# A nanobody against a bacterial GAF domain

The target, a GAF domain-containing protein from Pseudomonadota: MSQKSGAKFYVSDNSDDCESVAAQAWSSNQAIIVDNLPLINANQKRSRDISTYATKTYCAKEMVEKYVNDSRPLPRSIAAIPVMVKGEIWGVVVLDSRSPNGVTSESVIHYELTVALIGQLLEKAK

The starting binder, a nanobody: QVQLVESGGGLVQVGGSLRLSCVVSGSVPSINIMGWYRQAPGKRREMVADIGFYGVTNYAGSVKGRFTISRDNAKKTSYLQMNNVKPEDTGVYYCRLYGLGDYWGQGTQVTVSS

The site centred on a helical stretch of the target running from Ser105 to Gln120, with Ile33 and Met84 on strands alongside. The nanobody's CDR2 lay against Ser105 through Ala116, anchored by backbone hydrogen bonds to Glu112, while CDR1 and CDR3 added contacts around Ile109 and Leu117. Nanobody residues are numbered sequentially, without an antibody scheme.

All structures and binding outcomes here were computed, and none was measured. Mutations always refer to the binder.

## CDR2 and the helix

Given S30D+V56I+T57A, predicted binding dropped. In the starting binder, Ser30 hydrogen-bonded to target Gln120, Val56 sat among target Ile33, Val108 and Ile109, and the backbone of Thr57 bonded to Ser105. The candidate could not be placed reliably, so it was unclear which of these contacts had suffered. The starting sequence stayed.

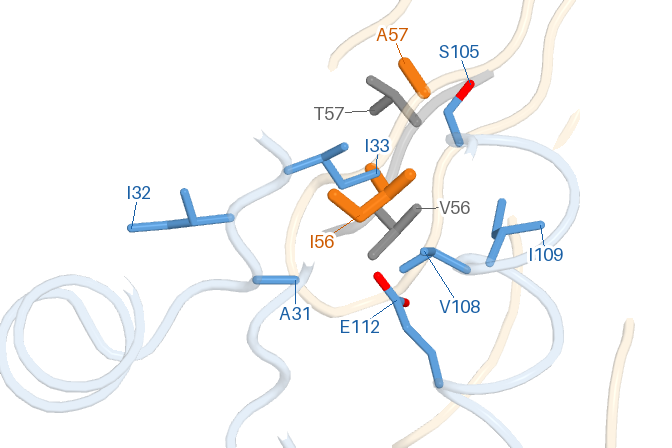
V56I and T57A near target Ile33, Ser105, Val108 and Ile109, with old side chains gray, new ones orange and target residues blue. Dashes in these pictures mark polar contacts in a single prediction; the description keeps to bonds found in a majority of the models.

The Y54W+V56L+N58A variant was predicted to be a far stronger binder, and became the best design so far. Tyr54 had rested on target Met84, Glu112 and Ala116. The larger tryptophan left Ala116 and spread over Pro82 and the Asn29 to Ala31 loop, keeping its backbone bond to Glu112. Leu56 packed against the same residues as valine, while Ala58 gave up asparagine's bonds to the target backbone but still touched Glu106.

Elsewhere, binder Ile33 and Tyr98 engaged target His110, the tyrosine through a hydrogen bond, and packing on Leu117 and Gln120 was lost. Broader burial of the aromatic ring is a plausible source of the gain, though the three mutations cannot be separated.

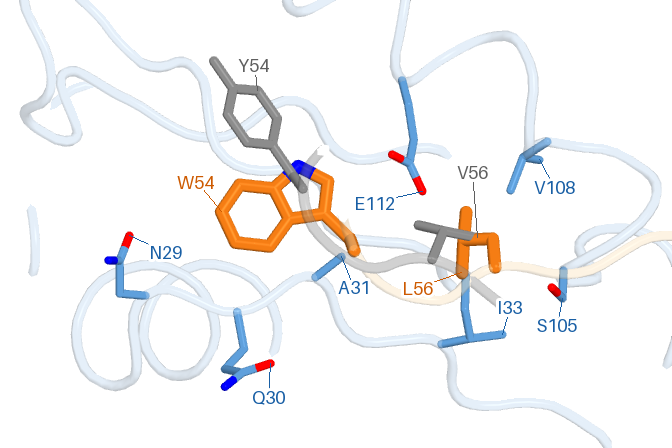
Y54W and V56L with target Asn29, Gln30, Ala31, Ile33, Val108 and Glu112.

Once I51S+W54I+L56N was in the sequence, expected affinity was far lower. Binder Ile51 had only grazed target Ile109, but Trp54 and Leu56 supplied much of the packing. No dependable complex emerged. Removing the broad ring and putting a polar amide among aliphatic side chains would both be expected to cost hydrophobic contact.

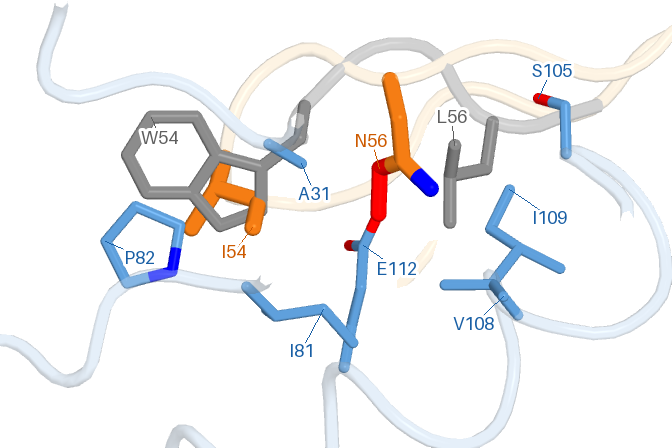
W54I and L56N with target Ala31, Ile81, Pro82, Val108 and Ile109.

The model suggested that I31V+L56V+Y98F left affinity far lower than before. Each mutation trimmed a side chain, and each lost something on the target. Val31 kept Ala116 but no longer reached Met84, and Val56 lost Val108. Phe98, lacking the hydroxyl, stayed on Leu113 but lost both the hydrogen bond and the packing with His110. These small losses may have added up.

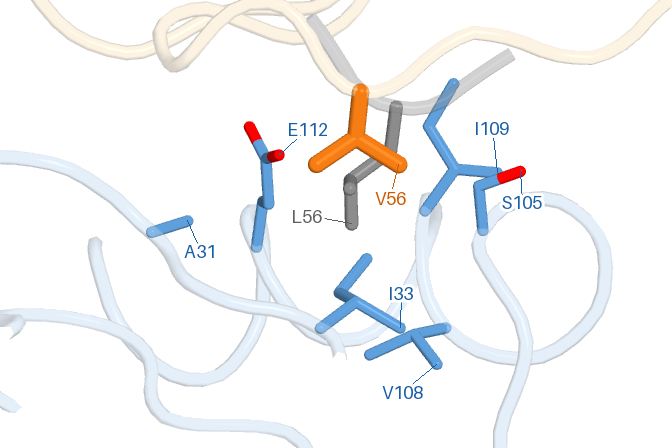
L56V with target Ile33, Ser105, Val108, Ile109 and Glu112.

With D50M+G52K+T57L, modelled binding weakened sharply. Binder Asp50 and Gly52 had made only glancing contact around target Ile109, and Thr57 had used its backbone to bond to Ser105. The candidate's position on the target was uncertain. A glycine so near the helix may mark a spot with no room for a side chain, let alone lysine.

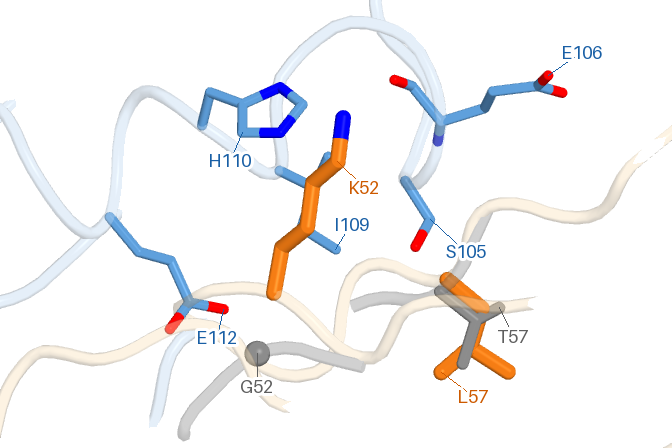
G52K and T57L, laid onto the earlier design's pose, with target Ser105, Glu106, Ile109 and Glu112.

Predicted binding, given I33V+G52R+L56M, fell steeply. The binder's Ile33 had covered target Ile109, His110 and Leu113, and valine offers less surface for that job. Methionine kept position 56 hydrophobic, while arginine again put a long chain in place of Gly52. Crowding there was a reasonable suspicion, but there was no trustworthy structure to check it against.

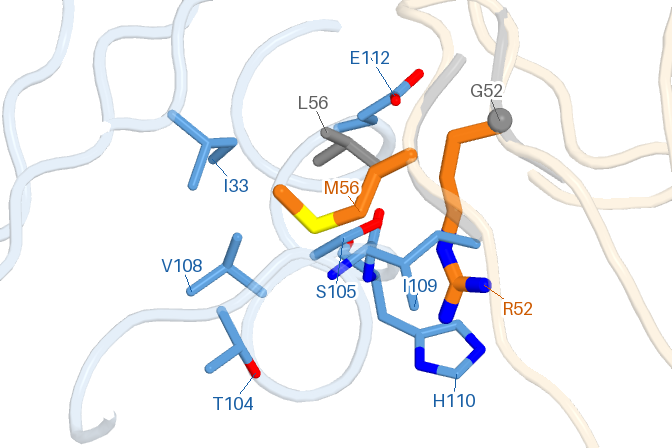
L56M and G52R, laid onto the earlier design's pose, with target Ile33, Val108, Ile109, His110 and Glu112.

## The strands and loop beside the helix

The I31W+W54Q+L56Y variant was computed to bind far more weakly than the best design so far, and it found no convincing pose. Glutamine could hardly reproduce the flat surface that Trp54 laid over target Pro82 and Met84. Large rings also replaced Ile31, which had touched Met84 and Ala116, and Leu56, whose niche beside Val108 may have been too tight for one.

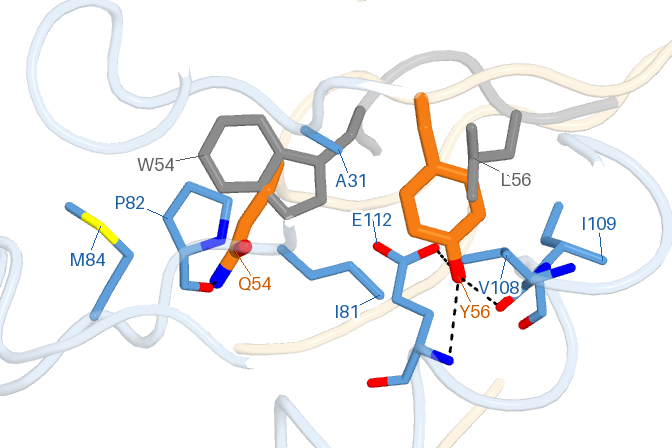
W54Q and L56Y with target Ala31, Pro82, Met84, Val108 and Ile109.

With I51M+W54R+L56T in place, predicted affinity was much lower. Met51 brushed target Ile109 just as isoleucine had. Arg54 hydrogen-bonded to Asn29 but gave up the packing on Gln30, Ala31 and Pro82, and Thr56 bonded to Glu112 while packing only on Ile109. The binder's Phe53 and Tyr98 lost their bonds to Glu112 and His110, although a little new packing appeared elsewhere. The added polar contacts apparently did not repay these losses.

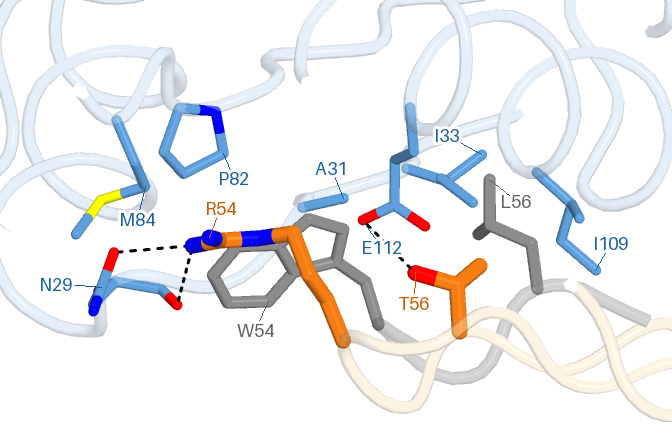
W54R and L56T with target Asn29, Ala31, Pro82, Met84, Ile109 and Glu112.

By the model's estimate, S30I+W54Y+L56V left affinity well below that of the best design so far. Binder Ser30 had no lasting contact to lose, and the other two mutations restored the smaller starting residues. The complex could not be modelled with confidence, but the result fitted the idea that Trp54, Leu56 or both had driven the earlier gain.

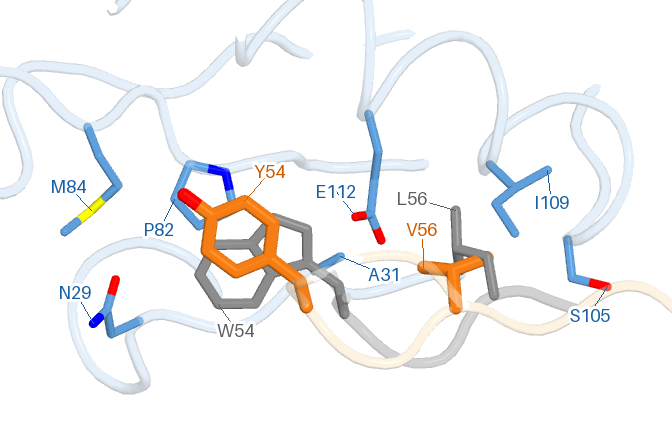
W54Y and L56V with target Asn29, Ala31, Pro82, Met84 and Ile109.

## The flanks of the helix

With G52N+Y59T+G99R, computed binding weakened greatly. All three original residues had been marginal contacts: Gly52 at target Ile109 and Glu112, Tyr59 at Glu106, and Gly99 at Leu113. No reliable pose was obtained. As with lysine and arginine, a side chain at 52 accompanied a large loss, though it was never tested alone.

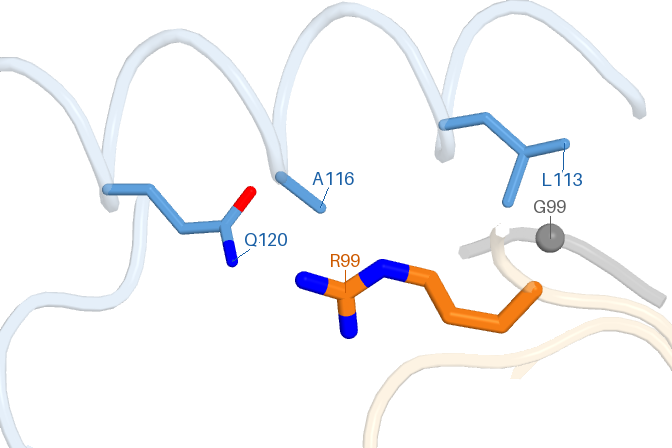
G99R with target Leu113, Ala116 and Gln120.

Given L56I+A58N+Y98R, the binding prediction dropped a long way. Ile56 reached target Ala31 but lost Glu112, and Asn58 simply rested on Glu106 as alanine had. Arg98 hardly met His110 and Leu113, where tyrosine had packed on both and bonded to the histidine. Binder Ile33 also left His110, and Trp54 lost its bond to Glu112. As in the candidate carrying Y98F, losing hold of His110 probably contributed.

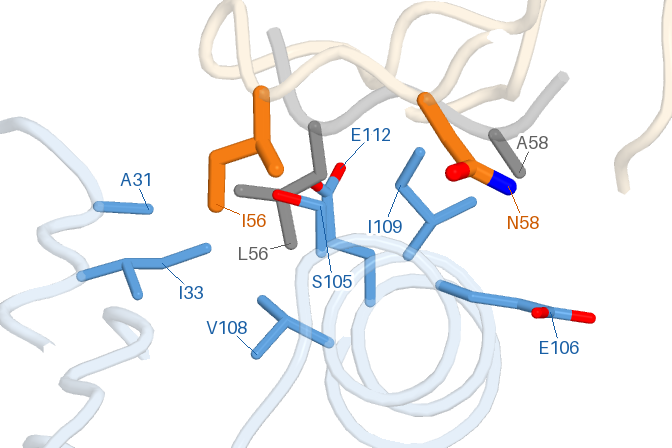
L56I and A58N with target Ala31, Ile33, Glu106, Val108, Ile109 and Glu112.

The N32P+F53Y+G99K variant was a weaker binder in the prediction. Pro32 packed on target Leu113 and Ala116, improving on asparagine's light touch. Tyr53 kept the backbone bond to Glu112, and Lys99 was as peripheral as glycine. However, binder Ile31 slipped off Ala116 and Tyr98 lost its bond to His110, so the new packing may have come at the expense of neighbouring contacts.

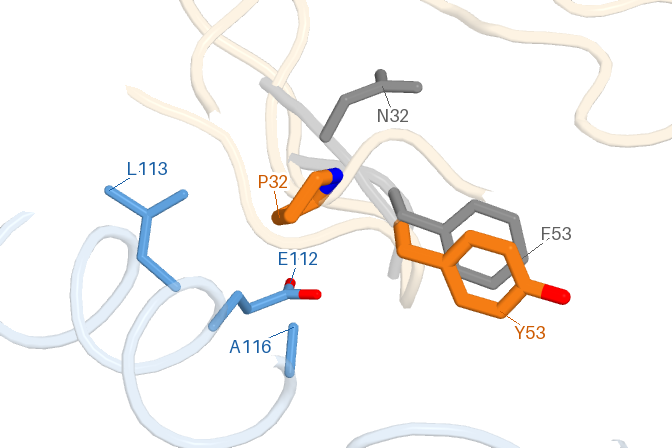
N32P and F53Y with target Glu112, Leu113 and Ala116.

## The aliphatic niche and the edges of the site

Once L56M+T57Y+A58H was introduced, expected affinity was about unchanged, and the candidate was not carried forward. Met56 filled much the same niche as leucine, exchanging target Ile33 for Ile81 and adding a backbone bond to Glu112. The backbone of Tyr57 bonded to that of Glu106 instead of to Ser105, and His58 added a hydrogen bond to Glu106. Methionine thus looked acceptable, which pointed towards G52R or I33V as the trouble in the earlier candidate containing it.

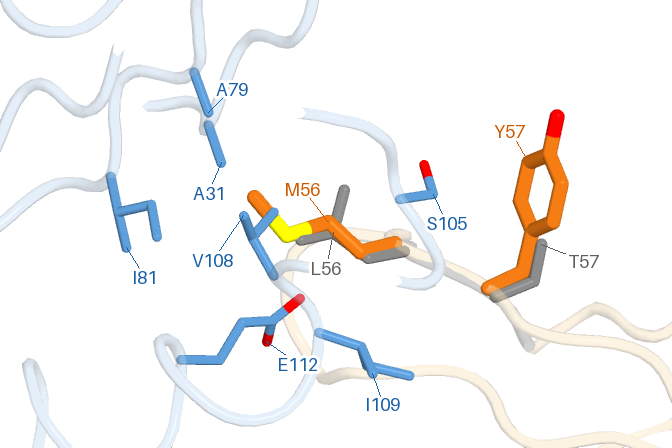
L56M and T57Y with target Ile81, Ser105, Val108, Ile109 and Glu112.

The model put affinity lower than before for I31F+I51L+L56I. Phe31 kept target Met84 and Ala116, Leu51 remained a slight contact, and binder Ala58 picked up Ile109. Ile56 gained Ala31 but lost Val108. Branching next to the backbone may suit this niche less well than leucine's shape, although such modest contact changes did not clearly explain the loss.

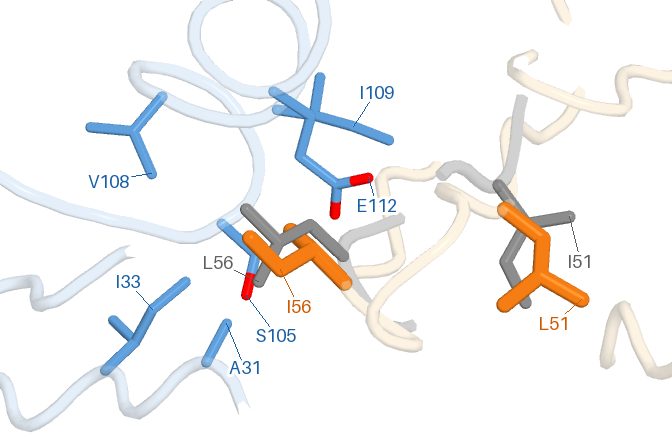
L56I and I51L with target Ala31, Ile33, Val108, Ile109 and Glu112.

With I31Y+T57F+Y59R, predicted binding improved, and this became the best design so far. Tyr31 laid a ring on the target residues isoleucine had touched, Met84 and Ala116. Phe57 kept the backbone bond to Ser105 and added one to the backbone of Glu106, while binder Trp54 let go of Asn29. Arg59 was no more engaged with Glu106 than tyrosine had been, though its positive charge might suit that acidic neighbour. No single mutation could be credited.

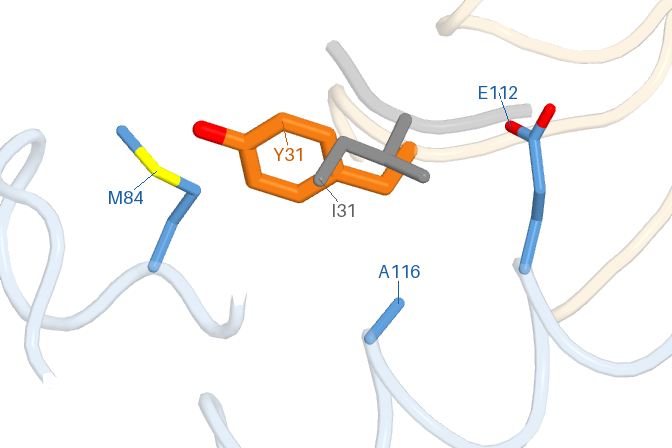
I31Y with target Met84, Glu112 and Ala116.

Modelled binding, given Y31I+W54Y+A58S, dropped heavily. Ile31 held target Ala116 but lost Met84. Tyr54 gained a backbone bond to Ala31 and kept most of tryptophan's contacts, apart from Gln30, and Ser58 sat on Glu106 like alanine. Binder Leu56 picked up Ala31 and Ile81, but Tyr98 came off Leu113. Shrinking both side chains that flanked Met84 was a plausible cause.

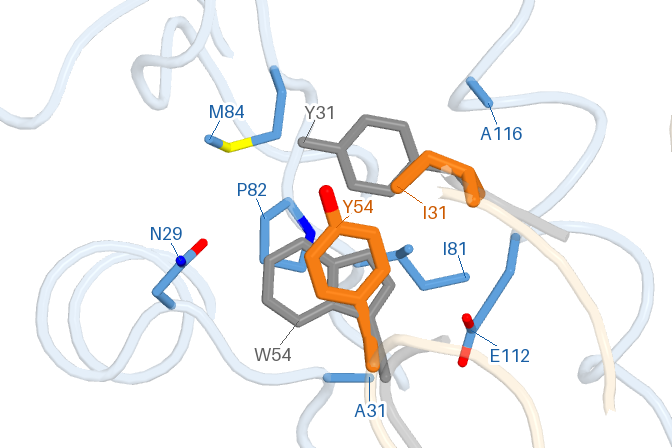
W54Y and Y31I with target Asn29, Ala31, Pro82, Met84 and Ala116.

## The whole interface

The best design overall carried I31Y+Y54W+V56L+T57F+N58A+Y59R and was predicted to bind far better than the start, with a confidently modelled interface.

Its sequence: QVQLVESGGGLVQVGGSLRLSCVVSGSVPSYNIMGWYRQAPGKRREMVADIGFWGLFARAGSVKGRFTISRDNAKKTSYLQMNNVKPEDTGVYYCRLYGLGDYWGQGTQVTVSS

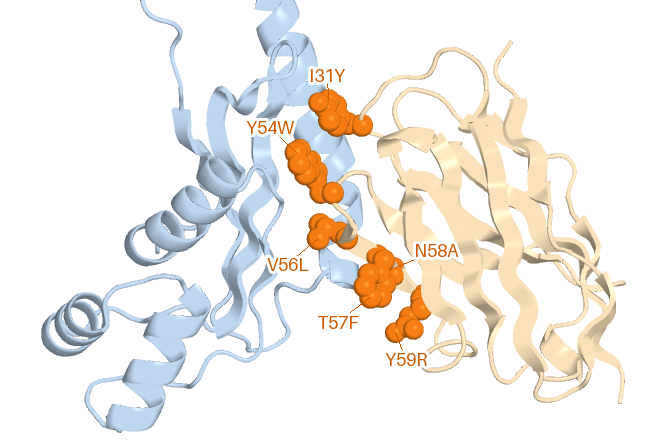
The final complex, with the target pale blue, the binder pale orange and side chains that differ from the start as orange spheres.

The predictions favor hydrophobic side chains on both sides of a backbone anchor, formed by binder residues 53, 54 and 56 bonding to target Glu112. Tryptophan is preferred at 54, covering Gln30, Ala31, Pro82 and Met84. Position 56 suits leucine, or perhaps methionine, against target Ile33, Val108 and Ile109. Binder Ile33 and Tyr98 cover His110 and Leu113, with the tyrosine hydroxyl bonding to the histidine.

At the edges, the favored design has Tyr31 on target Met84 and Ala116, the backbone of Phe57 bonded to Ser105 and Glu106, Ala58 against Glu106, and framework Lys64 forming a salt bridge with that glutamate.

The predictions argue against smaller or polar residues at 54, against polar, aromatic or beta-branched ones at 56, and against replacing Gly52 or Tyr98. Because every mutation arrived with others, each of these preferences remains an inference.